# A nanobody against an SRPBCC domain, mutation by mutation

The surface our nanobody covered was a patchwork of helices, strands and loops, with hydrophobic side chains lying among charged ones. It belonged to an SRPBCC domain-containing protein from Myxococcaceae.

Here was the target: MLLVRTEDFIDAPPEQVWEVLSDFARYPDWNPLVLEARGRLEVGARVAMRAYPPGGPAWWALCFTATLVRVESPGALEWTGGVPGVLRGRHFFHLTMEGRGTRLVHGEEFQGAATVLFGKKRVAAIHTAYAAMNRALAERVRG

And here was the starting nanobody: DVQLQASGGGSVQAGGSLRLSCVASQNLLEFRTLGWYRQVPGSQRERVALIIPRSILYAGSVEGRFTISRDNAKNSIYLQMNNLKPEDSAVYYCRAMDYYTYWGQGTQVTVSS

Here is the predicted structure of the unmutated complex.
């Protein structure tokens, strides 16, 4: 199991961050990593996604299906995806109130045989990609 | 520092056409995503069209009417807008992305009925 974790502060209440994060239909409008997402916002729902794979080839965007495993407004959104036995990820966003704003914890737990190929450069690229999404989320929330 | 200069906006009657241009200060091949977005006052920006590796994505409301393209030799991204409707009126922004996002300054498109 390999964990990549980012943490950022967003100067808006968790409910406002959640409204952006949970609106899959609007992901193309702001999200630099997940270019499309279609599906219901409920545990067990399958969400069709088009995204740049984190740490993967920069020239490649993939279509895949994620399964929502945690939907707890306004504090937690988690989904899973990947190929069982090869590489599977649990992608998570956790929002907690901090003052008048939000502490965002955003990351992914990776499992499977392919994790042995994750060197320092790939891990750093994944971290950079998730930090870029955090920045875009914060910008979208503010306006 | 990446700069994007958008132009080509203006006023046009419904059913008309406009071509938006966006010139980048750097080689377009350095970005993995290029696109056009638009914003109506009081609303947030929304995606109009994206060029990604091996694919082009359009908003459903513009598919068949708008065409995004690029000219790498001129470091330019274009949006050909045909059969314009009043609801296409907005400020249009170009965007280029690698790990960071860079926005152009926007160009106003106004479509009168």
């Amino acid at each position: 199991m390999l964990l990549v974790r980012t943490e950022d502060f967003i100067d808006a209440p968790p409910e406002q961050v959640w409204e952006v994060l949970s609106d899959f239909a609007r992901y193309p409008d702001w999200n630099p990593l997940v270019l499309e997402a279609r599906g219901r916002l409920e545990v067990g729902a399958r969400v069709a996604m088009r995204a740049y794979p984190p740490g993967g080839p920069a020239w490649w965007a993939l279509c895949f299906t994620a399964t929502l495993v945690r939907v707890e407004s306004p504090g937690a959104l988690e989904w899973t995806g990947g190929v069982p036995g090869v590489l599977r990820g649990r992608h998570f966003f956790h929002l907690t109130m901090e003052g008048r704003g939000t502490r965002l914890v955003h990351g992914e737990e990776f499992q499977g045989a392919a994790t042995v190929l994750f060197g320092k450069k790939r891990v750093a690229a994944i971290h950079t990609a998730y930090a870029a999404m955090n920045r875009a989320l914060a910008e979208r929330v503010r306006g | 520092d990446v700069q994007l200069q958008a132009s080509g906006g203006g006023s046009v009657q419904a059913g008309g056409s406009l071509r938006l241009s966006c010139v980048a200060s750097q080689n377009l091949l350095e970005f993995r995503t290029l696109g056009w977005y638009r914003q109506v006052p009081g609303s947030q920006r929304e995606r109009v069209a994206l060029i990604i590796p091996r694919s082009i994505l359009y908003a459903g409301s513009v598919e068949g009417r708008f065409t995004i393209s690029r000219d790498n030799a001129k470091n330019s991204i274009y949006l050909q807008m045909n059969n314009l409707k009043p609801e296409d009126s907005a400020v249009y922004y170009c965007r280029a992305m690698d790990y960071y996002t860079y926005w152009g300054q926007g160009t106003q498109v106004t479509v009168s009925s």

All structures and binding effects that follow were computed, not measured. Numbering ran sequentially along each chain, without an antibody scheme. Every mutation was made in the binder, on the running best.

## R32K and T33R

We began in CDR1, where R32 and T33 both hydrogen-bonded to target Y52. This mutant ranked far better and became the running best.

K32 kept the backbone bond to target Y52 and also reached A58. R33 hydrogen-bonded to the target backbone at P28 and N31 and lay against L35. The pose shifted: framework Y37 and R47 gained a hydrogen bond and a salt bridge, respectively, to target D29, while contacts with target R140 dwindled. Arginine's long reach toward backbone carbonyls may have helped, though neither mutation was tested alone.

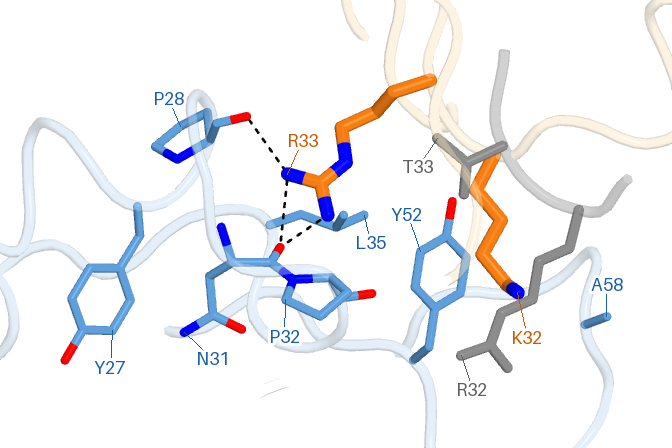
T33R and R32K near target P28, N31 and Y52, with old side chains gray, new ones orange and target residues blue. Here and below, any dashes link polar atoms that lie close in one sampled model; the discussion ignores those that don't recur across predictions.

## K32D and L50I

K32 rested on target Y52 and A58, and L50, in CDR2, on target P28. Changing both gave a far poorer predicted binder. D32 held on to target Y52 but lost A58, and I50 only grazed target P28. Either loss of packing could have been responsible.

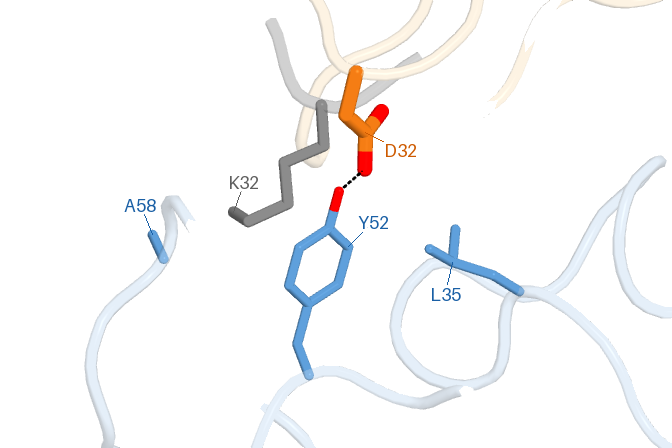
K32D beside target Y52 and A58.

## Y99R

In CDR3, Y99 lay along a target helix, covering T128, A129 and A132. With arginine there, the modelled interface deteriorated sharply. R99 found no lasting partner, and K32 lost its backbone bond to target Y52. Those small helix residues probably offered a shelf better suited to a flat ring than to a flexible, charged chain.

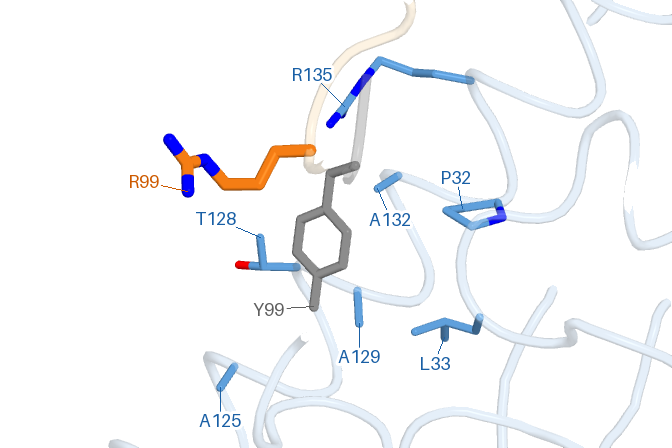
Y99R facing target T128, A129 and A132.

## R33T and R54Y

R33 bonded to the target backbone at P28 and N31, whereas R54, in CDR2, merely brushed target R50. The mutant ranked far worse.

T33 bonded to target Y52 again, and Y54 hardly reached target W59. The pose shifted, recovering contacts with target R140 and giving up the new bonds to D29. Since K32 was still present, this suggested that R33 had driven the earlier repositioning.

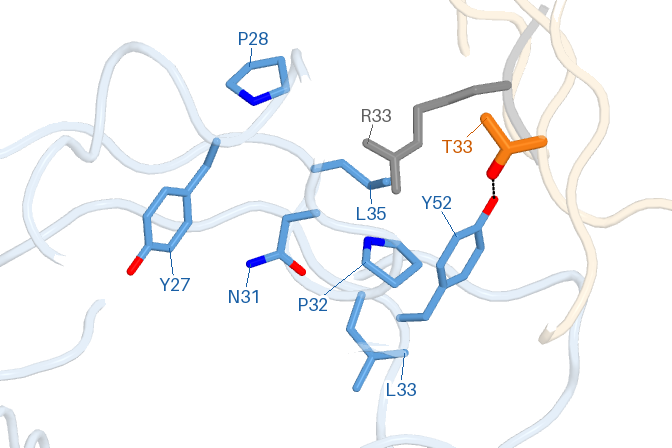
R33T among target P28, N31, L35 and Y52.

## S55I and Y99M

S55, in CDR2, sat at the edge of target R50, while Y99 covered the target helix. Together, the mutations were expected to reduce affinity greatly. I55 settled against target R50, but M99 left the shelf and only skimmed target R135. Losing the ring was again a plausible cause, although S55I may have contributed.

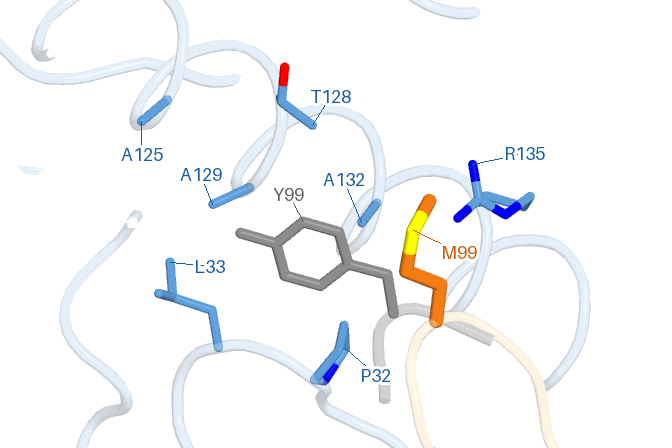
Y99M near target T128, A129, A132 and R135.

## R33E and Y100S

R33 held the target backbone, and Y100, in CDR3, leaned on target R135. This pair underperformed badly in silico. The binder could not be placed reliably, so we had only chemistry to go on: glutamate cannot donate arginine's hydrogen bonds, and serine offers little of tyrosine's surface.

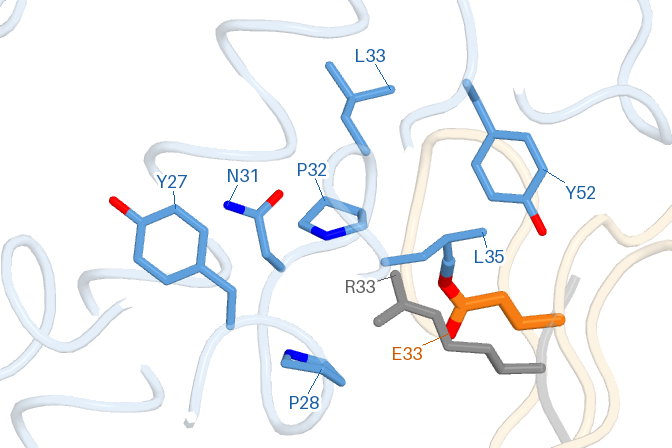
R33E with target P28, N31 and L35.

## P53F

P53, in CDR2, nestled against target L35 and Y52 and made a backbone hydrogen bond with target R50. Phenylalanine ranked worse. Its ring met target W59 and W60 instead, and K32 lost its backbone bond to target Y52. The new aromatic contacts apparently did not make up for proline's compact fit.

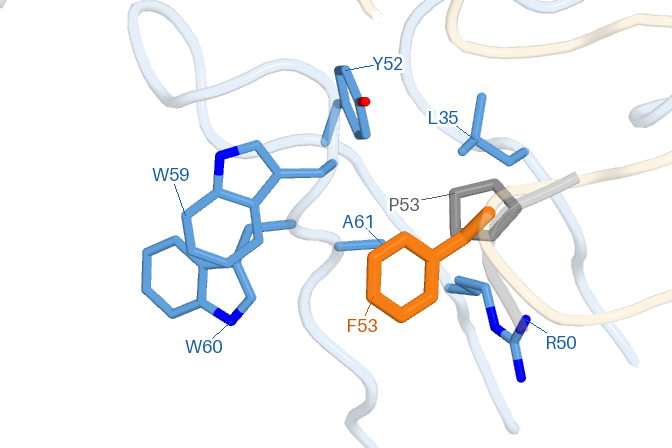
P53F among target L35, Y52, W59 and W60.

## P53T and Y100F

The same proline, beside target L35 and Y52, changed along with Y100, the partner of target R135. The result was a poorer predicted binder. F100 preserved its contact, while T53 hydrogen-bonded to target R50 without proline's packing. The backbone bond from K32 to target Y52 vanished again, hinting that proline helped seat CDR1.

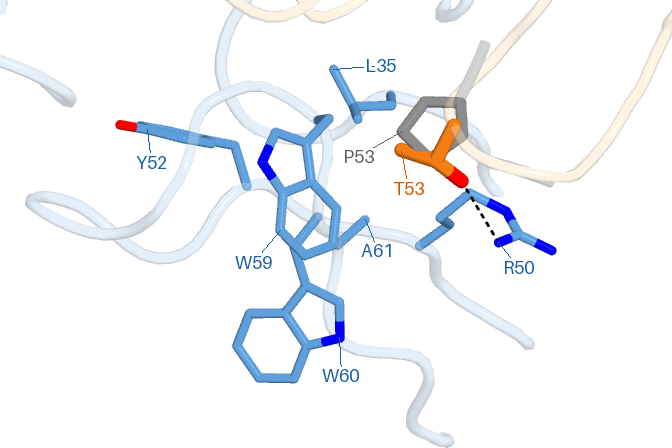
P53T beside target L35, R50 and Y52.

## L50F and Y99V

L50 touched target P28, and Y99 spanned target T128, A129 and A132. The mutant ranked far below the running best. No dependable binding arrangement emerged. Phenylalanine may have been too bulky, valine too short, or both.

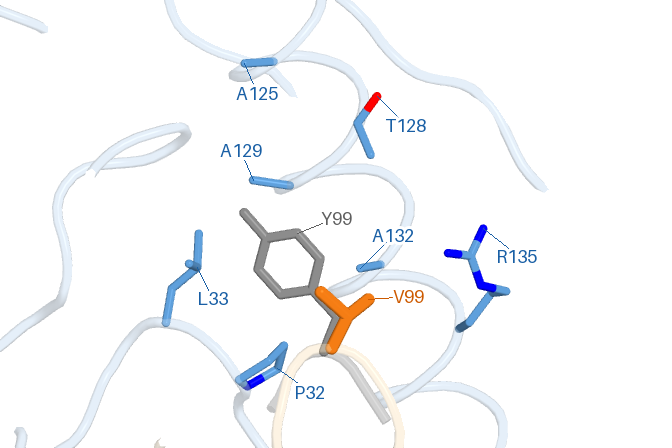
Y99V opposite target T128, A129 and A132.

## S55K

S55 had only a glancing contact with target R50. Lysine was expected to enhance affinity, and this mutant became the running best.

K55 formed a salt bridge with target E36, and binder I52 gained contact with target L35. The lysine also came close to the positive charge of target R50, but the gains seemed to outweigh that repulsion.

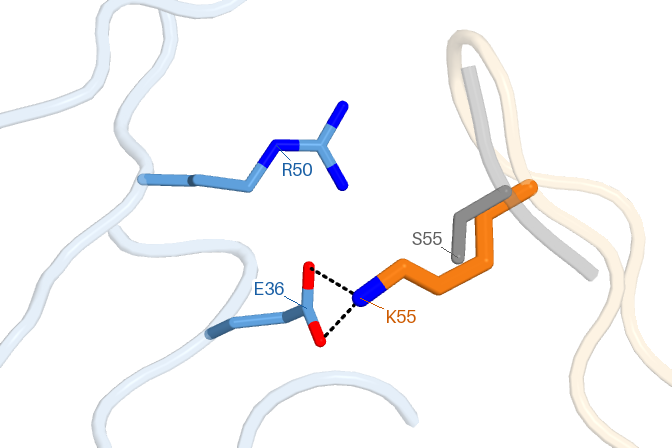
S55K with target E36 and R50.

## I52M and R95Y

I52, in CDR2, lay across target L35 and E36; R95, in CDR3, bonded to the backbone of target D29. The modelled interface deteriorated greatly. Y95 kept that bond, but M52 moved to target R50, and both K32 and P53 lost interactions with target Y52. That cast suspicion on methionine without clearing tyrosine.

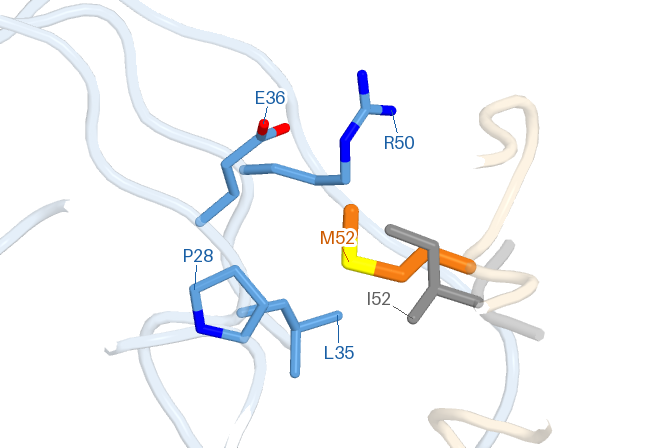
I52M near target L35, E36 and R50.

## L50N

Here the leucine against target P28 changed alone. Asparagine underperformed by a wide margin in silico. It hydrogen-bonded to that proline's backbone, but the packing was gone, as were the bonds from Y37 to target D29 and from K32 to target Y52. A polar bond was apparently a poor trade for a well-fitted hydrophobic contact.

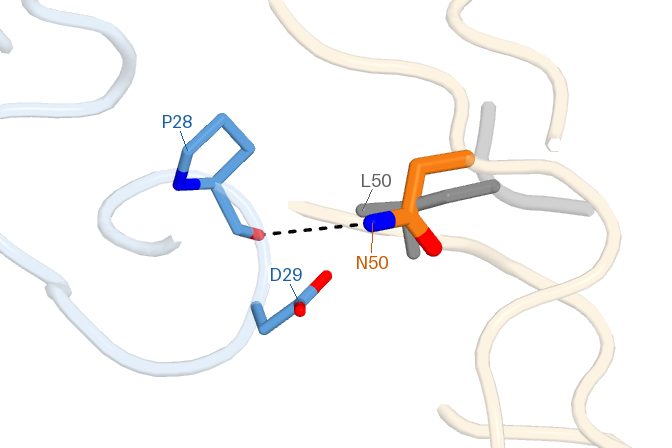
L50N beside target P28 and D29.

## F31L

F31, in CDR1, made only faint contact with target A58. Leucine ranked worse. It touched the same residue just as lightly, so the contacts did not explain the result.

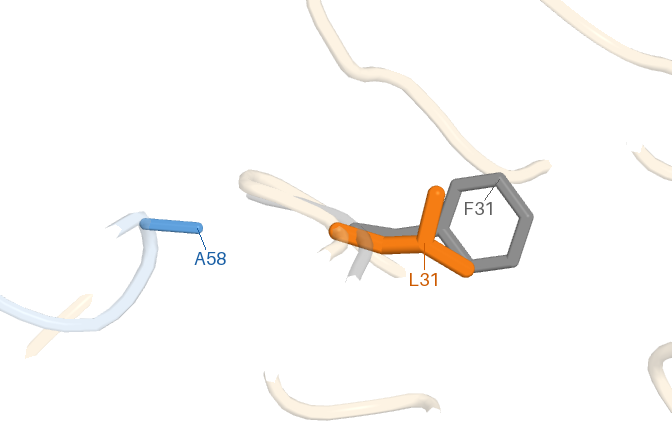
F31L next to target A58.

## R33N and K55S

R33 bonded to the target backbone at P28 and N31, and K55 paired with target E36. Replacing both was expected to reduce affinity. N33 scarcely reached target P28 and Y52, and S55 made no salt bridge. Undoing the lysine could alone have caused a decline, so asparagine's share remained uncertain.

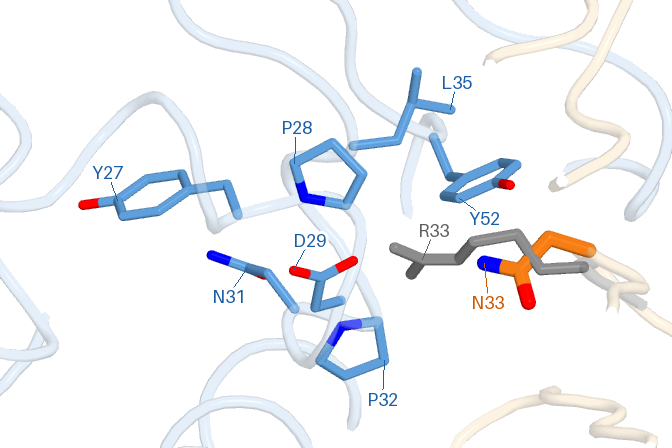
R33N among target P28, N31 and Y52.

## L50D and L57V

Both of these CDR2 leucines pressed against target P28. The mutant was a much poorer predicted binder. Its placement was too uncertain to read contacts from, but putting a carboxylate against a proline, near acidic target D29, was probably costly. Shortening L57 may have added to the damage.

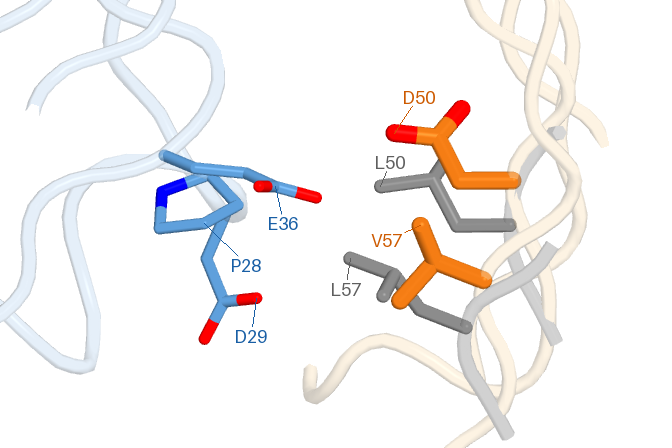
L50D and L57V around target P28, D29 and E36.

## The resulting design and the target's preferences

The overall best carried R32K, T33R and S55K. It ranked far better than the start, with a confidently predicted interface.

Its sequence was: DVQLQASGGGSVQAGGSLRLSCVASQNLLEFKRLGWYRQVPGSQRERVALIIPRKILYAGSVEGRFTISRDNAKNSIYLQMNNLKPEDSAVYYCRAMDYYTYWGQGTQVTVSS

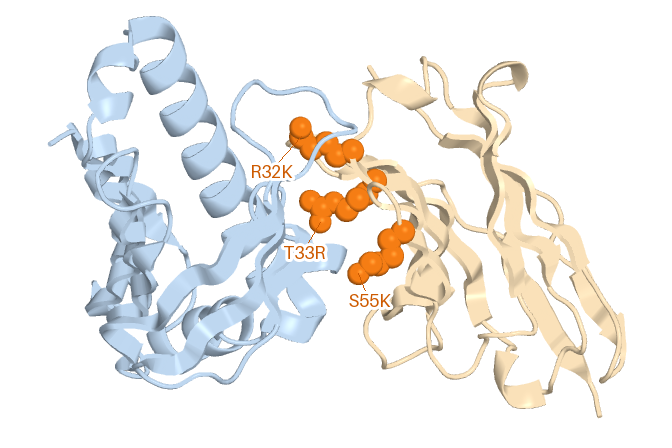
The whole final complex, target pale blue and binder pale orange, with side chains that differ from the start as orange spheres.

So what did the predictions favor? The clearest single-mutation evidence supported a binder with leucine at 50 against target P28, tyrosine at 99 along the target helix, proline at 53 against target L35 and Y52, and lysine at 55 reaching target E36. Phenylalanine was preferred to leucine at 31, for reasons unknown.

Paired mutations also pointed to arginine at 33 for bonding to the target backbone and, less firmly, to lysine at 32, isoleucine at 52 and an aromatic ring at 100. Binder Y37, R47 and R95 completed the interface around target D29.

The changes to avoid, by these predictions, were polar side chains at 50, loss of the ring at 99, probably short or acidic residues at 33, and new contacts that came at the expense of the binder's hold on target Y52.